The surface covered by this antibody Fv is a patch of β-strands and neighbouring loops on Gly d 2.02, a group 2 allergen of the mite Glycyphagus domesticus. The strands mix charged and hydrophobic side chains, while a central loop presents mostly small or nonpolar ones.

Target sequence: GKMKFKDCGKGEVTELDITDCSGDFCVIHRGKPLTLEAKFAANQDTTKATIKVLAKVAGTPIQVPGLETDGCKFVKCPIKKGDPIDFKYTTTVPAILPKVKAEVTAELVGDHGVLACGRFGRQVE

Starting design: VH: QVQLVQSGAEVKKPGASVKVSCKASGYTFTKYPIHWVRQAPGQGLEWIGYIYAEIGYTYYNQKFKNRVTMTRDTSTSTAYMELSRLRSEDTAVYYCARVRSIDDSGPSAFAIWGQGTTLTVSS VL: DIQMTQSPSSLSASVGDRVTITCKASQSLYFDGINYLNWYQQKPGKAPKLLIYAASSLQSGVPSRFSGSGSGTDFTLTISPVQAEDFATYYCQQLLGQPATFGAGTKLELK

Structure prediction before any mutation:
Amino acid sequence: GKMKFKDCGKGEVTELDITDCSGDFCVIHRGKPLTLEAKFAANQDTTKATIKVLAKVAGTPIQVPGLETDGCKFVKCPIKKGDPIDFKYTTTVPAILPKVKAEVTAELVGDHGVLACGRFGRQVE
Amino acid sequence: QVQLVQSGAEVKKPGASVKVSCKASGYTFTKYPIHWVRQAPGQGLEWIGYIYAEIGYTYYNQKFKNRVTMTRDTSTSTAYMELSRLRSEDTAVYYCARVRSIDDSGPSAFAIWGQGTTLTVSS
Amino acid sequence: DIQMTQSPSSLSASVGDRVTITCKASQSLYFDGINYLNWYQQKPGKAPKLLIYAASSLQSGVPSRFSGSGSGTDFTLTISPVQAEDFATYYCQQLLGQPATFGAGTKLELK
């Protein structure tokens, strides 16, 4: 469902939807599938779109292992400025993640900088 | 006041193990990871890994993965780092460190350091 | 691993000088509007002391003569004016990727 998120770009993302989640925090289950959908308009021409995800646990950044980083597998590249993007990303939550509360930041980065960025809370279980 | 106090200096032979302690005070121990960093004589700083005290979750620098074990005792607010199969190259000062406040998603940095524990590995 | 290249390896200065130390990361340290780059001071026999976090934010209790700048891969620590107590070794450090990594250090010596 629709999630509350904090913008970390320039307001590009208009909607964030995550499977079986709503509100401020979402419980995610290790080893289970998760689909994230973000809607935005492209702010640049770009030949690539790189997915970056960072979790912070108690102020410590943790890279989330095993995630696909090539965003062009999920949207058509090249992208033209102004294109409406419906970015859908499906992954399996890594089994090795700690069972903790984390703040997750997800960015999509093009040739000329951040295409989209959102920050939201997670409880891993 | 937030403080990390480490165990005293150690002298070991190659092939032995060492266990260094880091006792925390002045904050809720279970809310912060304890990081471990070493410094060989005349050399720079090298990160070893961390333990998240609440659940005992550890992450190790791949360089040390098969030789390092980090544990903690939440009842005494103490973190431990054990390094096995010691080599002369493991001669260093070993530090424990804690990040800045966790009250937000703000940037992480090692604001609190233990005094260091000198390990000498020699035959 | 993210490599941190720090220069110069040493420099000499007099009290009152303006000095700069540079740090280059092998990958961008900019993420979510934050540069995950920290600066530390270390004196012989002592633990490192945090000076600057997030590239440009001054740690509490650190004098304003220390400042940090830069973004992405290129960062600078500036000390102006240098004081007698500032002769020490300075390290940059990234805490975005794992393993966390440090620059090799810059020794600031009295001319």
């Amino acid at each position: 469902g629709k999630m509350k998120f904090k913008d970390c770009g320039k307001g590009e993302v208009t909607e964030l939807d995550i499977t079986d989640c709503s509100g401020d925090f979402c419980v995610i289950h290790r080893g289970k599938p998760l689909t994230l959908e973000a809607k935005f308009a492209a702010n640049q021409d770009t030949t690539k779109a790189t997915i970056k995800v960072l979790a912070k646990v108690a102020g410590t950044p943790i890279q989330v292992p095993g995630l696909e980083t090539d965003g062009c597998k999920f949207v058509k590249c090249p992208i033209k400025k102004g294109d409406p993007i419906d970015f859908k990303y499906t992954t399996t939550v890594p089994a090795i993640l700690p069972k903790v509360k984390a703040e997750v930041t997800a960015e999509l980065v093009g040739d000329h900088g951040v295409l989209a960025c959102g920050r939201f809370g997670r409880q891993v279980e | 006041q937030v403080q990390l106090v480490q165990s005293g200096a150690e002298v070991k032979k190659p092939g032995a193990s060492v266990k260094v302690s880091c006792k925390a005070s002045g904050y809720t121990f279970t809310k912060y990871p304890i990081h471990w960093v070493r410094q060989a004589p005349g050399q720079g700083l090298e990160w070893i890994g961390y333990i998240y005290a609440e659940i005992g979750y550890t992450y190790y620098n791949q360089k040390f993965k098969n030789r390092v074990t980090m544990t903690r005792d939440t009842s005494t607010s103490t973190a431990y780092m054990e390094l096995s199969r010691l080599r002369s190259e493991d001669t260093a000062v070993y530090y424990c460190a804690r990040v800045r406040s966790i009250d937000d998603s703000g940037p992480s940095a090692f604001a609190i350091w233990g005094q260091g524990t000198t390990l000498t590995v020699s035959s | 691993d993210i490599q941190m290249t720090q220069s110069p390896s040493s420099l000499s200065a007099s009290v009152g000088d303006r000095v700069t130390i540079t740090c280059k990361a092998s990958q961008s340290l900019y993420f979510d509007g934050i540069n995950y780059l920290n600066w530390y001071q270390q004196k012989p026999g002592k633990a490192p002391k945090l000076l600057i976090y997030a590239a440009s934010s001054l740690q509490s209790g650190v004098p304003s003569r220390f400042s940090g700048s830069g973004s992405g891969t290129d960062f600078t620590l500036t000390i102006s004016p240098v004081q007698a107590e500032d002769f020490a070794t300075y390290y940059c450090q990234q805490l975005l990727g794992q393993p966390a990594t440090f620059g090799a250090g810059t020794k600031l010596e009295l001319k």

Binder residues carry HC or LC, for heavy or light chain, and unprefixed residues belong to the target. Numbering is sequential along each chain. Both the structures and the changes in binding are computed, not measured. Each design is made from, and compared with, the best so far, called the incumbent.

We begin with HC K31->F and LC F31->R. Predicted binding is greatly reduced. HC K31 only grazes A58, whereas LC F31 lies across K52, V53, L54, T105 and E107. Replacing that ring with a positive charge near K52 is a plausible cause, but the new pose is uncertain and the mutations are not tested separately.

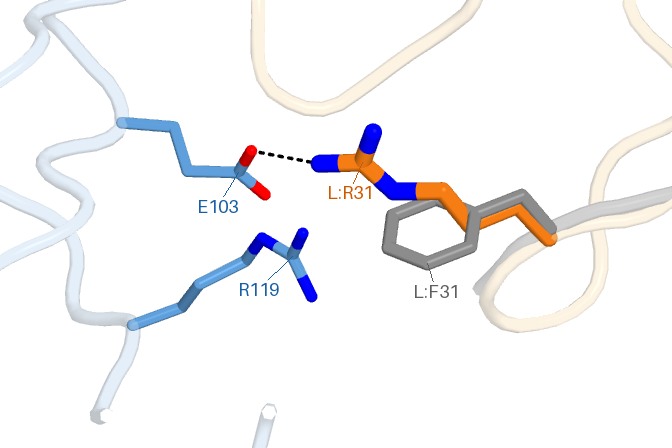
LC F31->R near target E103 and R119, with the old binder overlaid on the new pose; close-ups show old side chains in gray, new ones in orange and target residues in blue. Throughout, dashed lines are the polar contacts of just the one model drawn; a bond that most other predictions lack is treated as absent in the text.

Next come HC D104->N and LC Q98->P, and predicted binding is improved. In CDR-H3, the aspartate has no steady contact, but the asparagine rests against K56 and E103 and hydrogen-bonds with K56 and the backbone of A58 and G59. In CDR-L3, proline trades a hydrogen bond to the P61 backbone for packing along P61, I62 and Q63. Both mutations pass into the new incumbent.

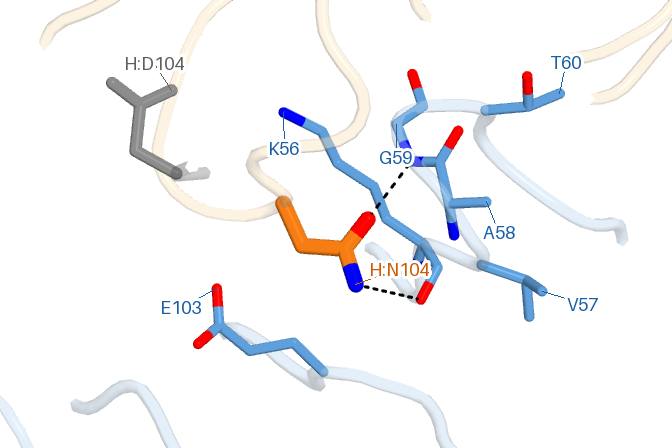
HC D104->N with target K56 through T60 and E103, the old binder overlaid on the new pose.

The reversal HC N104->D is inferior by the score. The asparagine's hydrogen bonds vanish, and the aspartate merely brushes E103. A neutral amide probably fits because it can donate hydrogen bonds to backbone carbonyls, while a carboxylate cannot and may be repelled by E103.

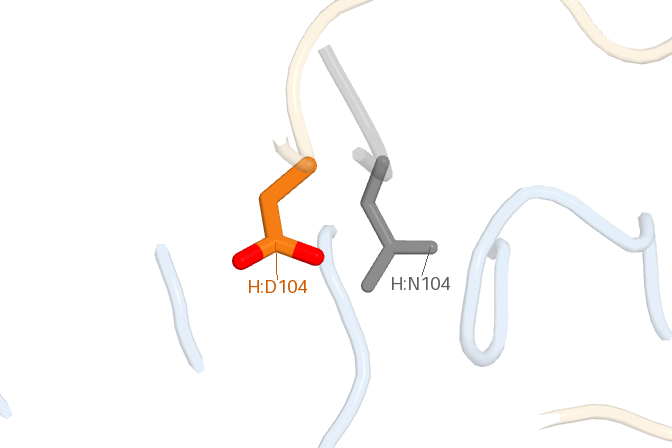
HC N104->D, with the old binder overlaid on the new pose.

With HC P33->F and HC G106->L, predicted binding is improved, and this design becomes the incumbent. In CDR-H1, proline reaches only A58, whereas phenylalanine covers V57, A58, T60 and I62. The leucine keeps glycine's backbone hydrogen bond to K56. Burial of the nonpolar loop is a likely explanation, though this pair cannot apportion the credit.

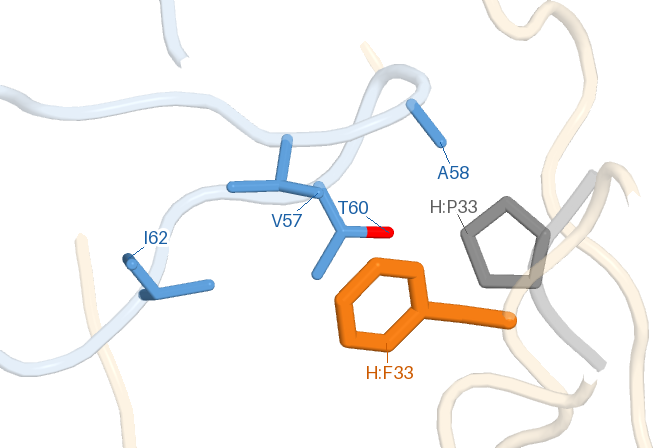
HC P33->F with target V57, A58, T60 and I62.

Another reversal, LC P98->Q, leaves predicted binding slightly reduced. Proline here lies against I62 and Q63; glutamine keeps the I62 contact and hydrogen-bonds to the backbone of P61 and Q63. Those bonds may not repay the cost of ordering a flexible side chain, and proline stays.

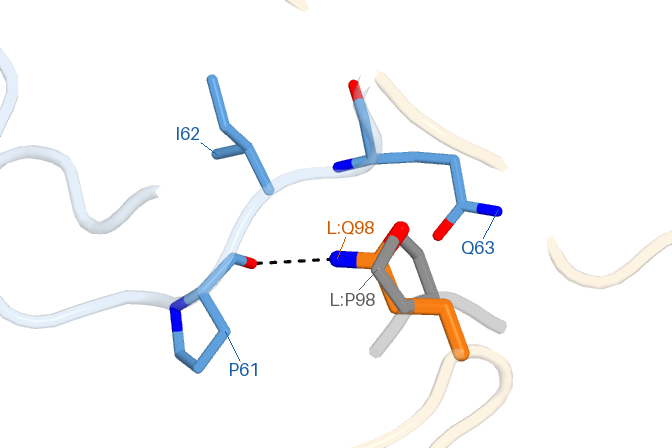
LC P98->Q with target P61, I62 and Q63.

Combining HC F33->W with LC L95->Q leaves predicted binding essentially unchanged. Tryptophan covers the same residues as phenylalanine and adds hydrogen bonds to T60 and the V57 backbone, but HC N104 loses some of its own, perhaps cancelling the gain. Either side chain at LC 95 only skims P61. The incumbent stands.

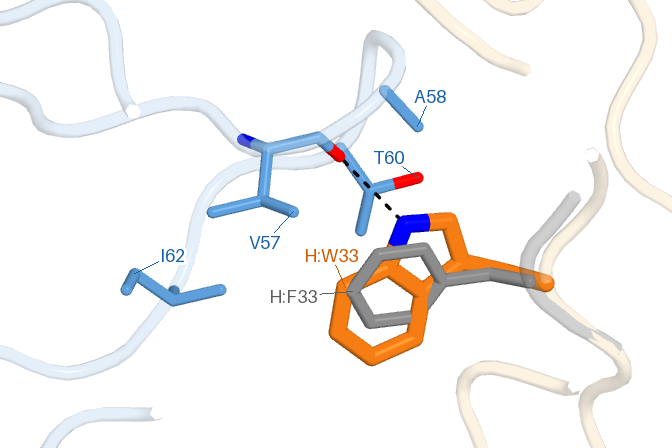
HC F33->W with target V57, A58, T60 and I62.

The design with HC Y50->H and LC F31->W is slightly inferior by the score. In CDR-H2, the smaller histidine gives up tyrosine's packing against T60 and I62. Tryptophan covers the same strand patch as LC F31, although neighbouring LC D32 loses its backbone hydrogen bond to E107. Either mutation could account for the small cost.

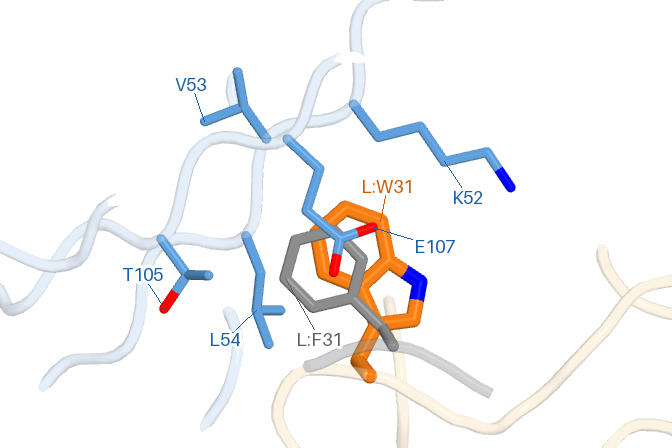
LC F31->W with target K52, V53, L54, T105 and E107.

Now take HC V99->H with LC D32->L: predicted binding is greatly reduced. Histidine gains a hydrogen bond to T60, which valine hardly reaches. In CDR-L1, leucine still touches C8 and T105 and adds C117, but the aspartate's salt bridge with R119 and backbone hydrogen bond to E107 are gone. Their loss probably matters, and the bulkier histidine may add a penalty.

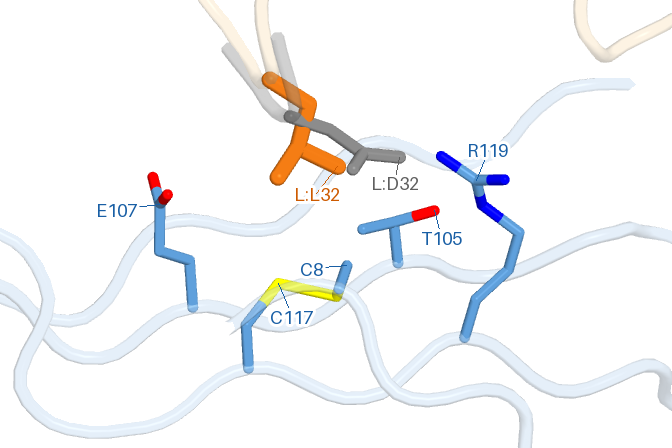
LC D32->L with target C8, T105, E107, C117 and R119.

After LC Y36->D, predicted binding is reduced. This CDR-L1 tyrosine lies against L54 and K56 and hydrogen-bonds to the lysine. Aspartate might be expected to pair with K56, yet it makes no steady contact, presumably because it is too short.

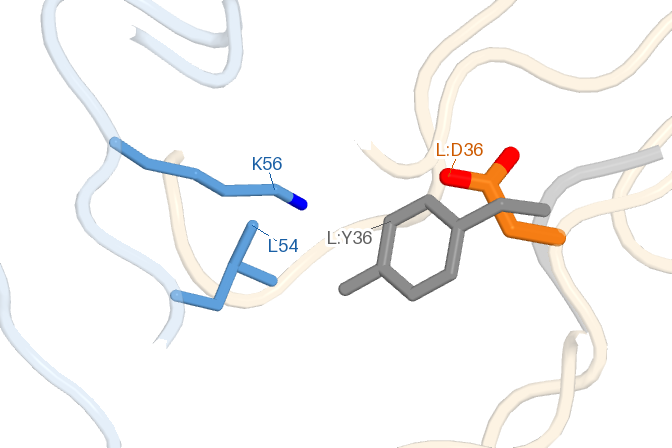
LC Y36->D with target L54 and K56.

The single mutation LC D32->F is inferior by the score. The ring spreads over C8, T105, A106, E107 and C117, but forfeits the R119 salt bridge and the hydrogen bond to E107. As the leucine design also suggests, hydrophobic contact seems a poor substitute for the charge pair.

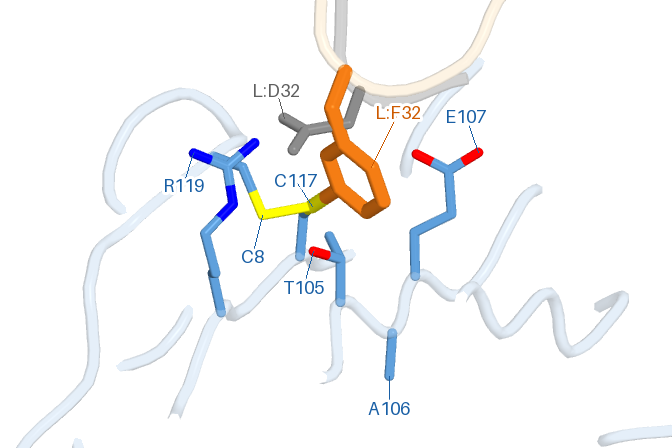
LC D32->F with target C8, T105, A106, E107, C117 and R119.

HC F33->D gives reduced predicted binding. Aspartate hydrogen-bonds to T60 but abandons the ring's packing over V57, A58, T60 and I62. Made alone, this mutation supports the idea that the loop prefers a broad nonpolar partner to a small charged one.

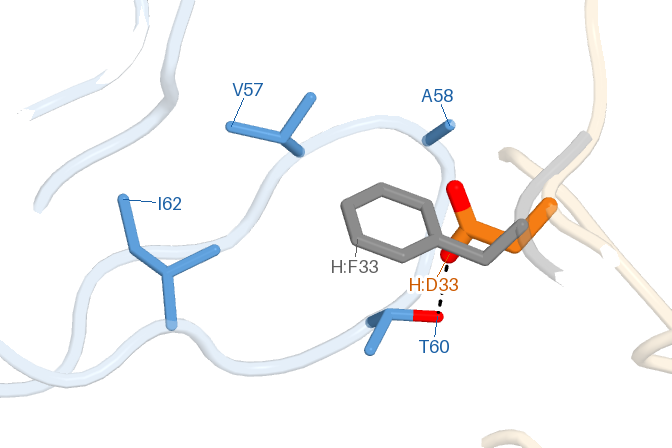
HC F33->D with target V57, A58, T60 and I62.

For HC S101->N with HC D103->N, predicted binding is about unchanged, and neither is kept. Before and after, both CDR-H3 positions make only glancing contact around G59. The aspartate-to-asparagine swap that helps at HC 104 apparently finds little to engage one position earlier.

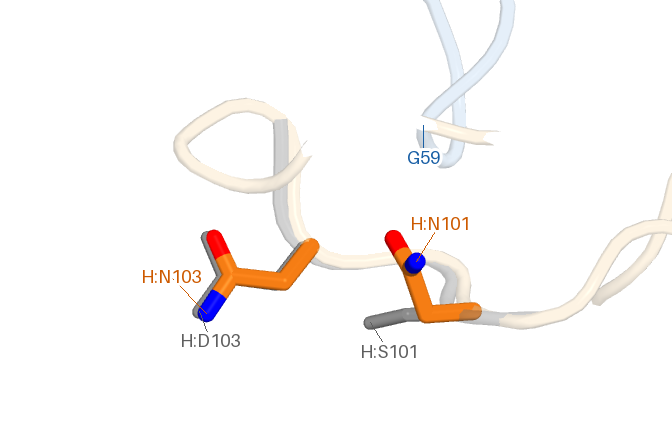
HC S101->N and HC D103->N with target G59.

LC Y36->R is slightly superior by the score and enters the incumbent. Arginine retains contact with L54, but loses the hydrogen bond to K56 and puts a like charge beside it, so the local contacts do not explain the gain. New hydrogen bonds elsewhere, from HC H35 to T60 and HC Y50 to the Q63 backbone, may contribute.

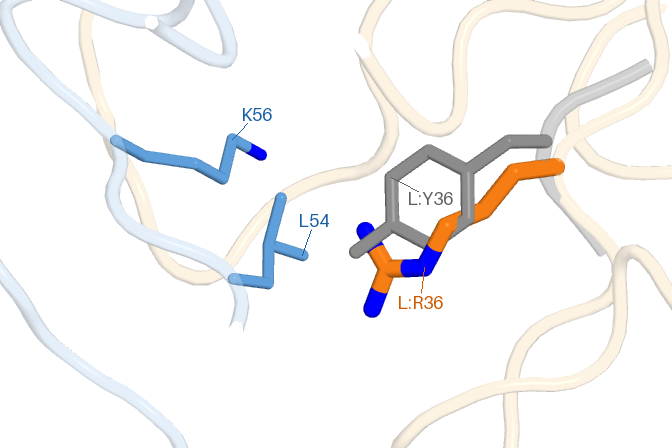
LC Y36->R with target L54 and K56.

When HC I102->T is paired with LC F31->Y, predicted binding is reduced. Threonine preserves isoleucine's contact with A58 and its backbone hydrogen bond with G59. Tyrosine keeps the ring's packing and adds hydrogen bonds to the backbone of K52, L54 and T105. These contacts offer no clear reason for the decline; stripping water from the new hydroxyl groups is a possible cost.

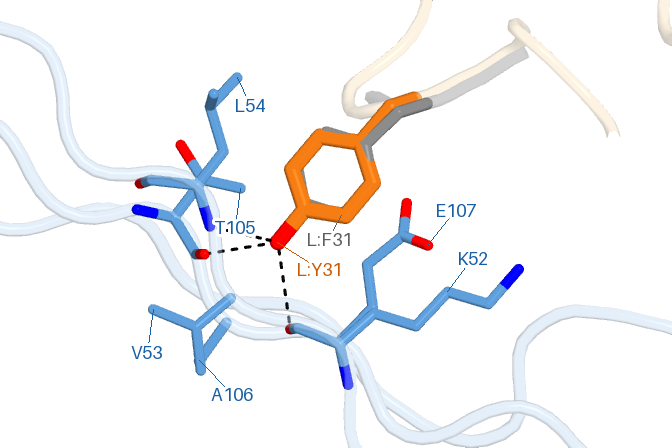
LC F31->Y with target K52 through L54 and T105 through E107.

LC G97->Y and LC P98->D together leave predicted binding roughly unchanged and are not adopted. Glycine grazes P61, and tyrosine only grazes K52. Aspartate keeps proline's contact with Q63 but loses P61 and I62. New contacts from HC S108 to K56 and P61 may compensate.

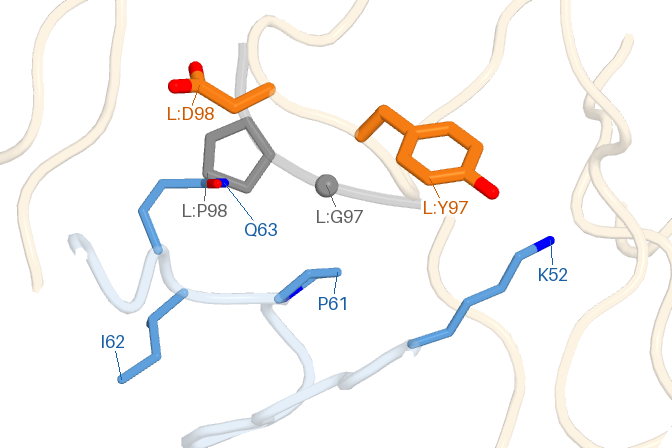
LC G97->Y and LC P98->D with target K52, P61, I62 and Q63.

LC L96->Y is about level by the score, so leucine remains. In this incumbent it sits at the fringe of L54 and P61, and tyrosine adds only a faint touch on K52. Extra bulk seems to achieve little without close packing.

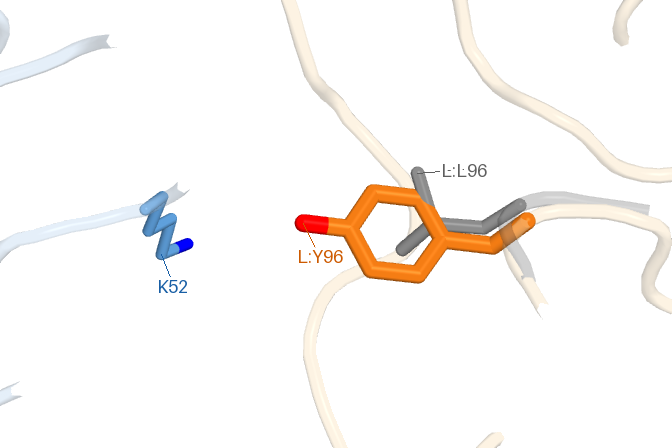
LC L96->Y with target K52.

With HC I55->W and HC V99->T, predicted binding is reduced. In CDR-H2, tryptophan settles against target P98, which isoleucine scarcely reaches, while threonine stays as marginal to A58 and T60 as valine. The hydrogen bond from HC H35 to T60 disappears, suggesting a disturbed fit around the central loop, but neither mutation can be singled out.

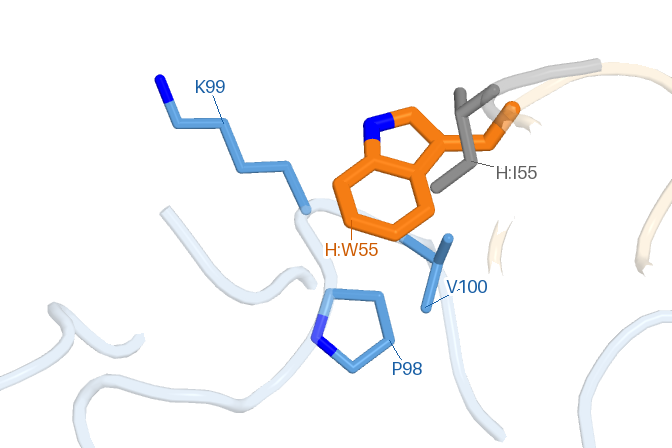
HC I55->W with target P98, K99 and V100.

The best design overall carries HC P33->F, HC D104->N, HC G106->L, LC Y36->R and LC Q98->P. It is far superior to the start by the score, and its interface is predicted with confidence.

Final design: VH: QVQLVQSGAEVKKPGASVKVSCKASGYTFTKYFIHWVRQAPGQGLEWIGYIYAEIGYTYYNQKFKNRVTMTRDTSTSTAYMELSRLRSEDTAVYYCARVRSIDNSLPSAFAIWGQGTTLTVSS VL: DIQMTQSPSSLSASVGDRVTITCKASQSLYFDGINRLNWYQQKPGKAPKLLIYAASSLQSGVPSRFSGSGSGTDFTLTISPVQAEDFATYYCQQLLGPPATFGAGTKLELK

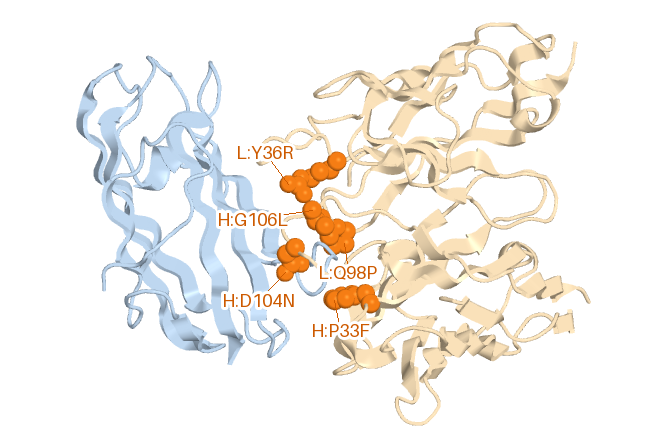
The final complex, with the target in pale blue, the binder in pale orange and side chains that differ from the start as orange spheres.

On the loop from V57 to Q63, the predictions favor nonpolar cover combined with hydrogen bonds to the target's backbone. That means an aromatic ring at HC 33 and a neutral asparagine at HC 104, with a mild preference for proline over glutamine at LC 98. On the strands, they favor phenylalanine at LC 31, though its replacements appear only in paired mutations, aspartate at LC 32 to meet R119, and a side chain at LC 36 long enough to reach L54.

The choices to avoid, by these predictions, are aspartate at HC 33, HC 104 or LC 36, and any hydrophobic replacement that sacrifices the R119 salt bridge.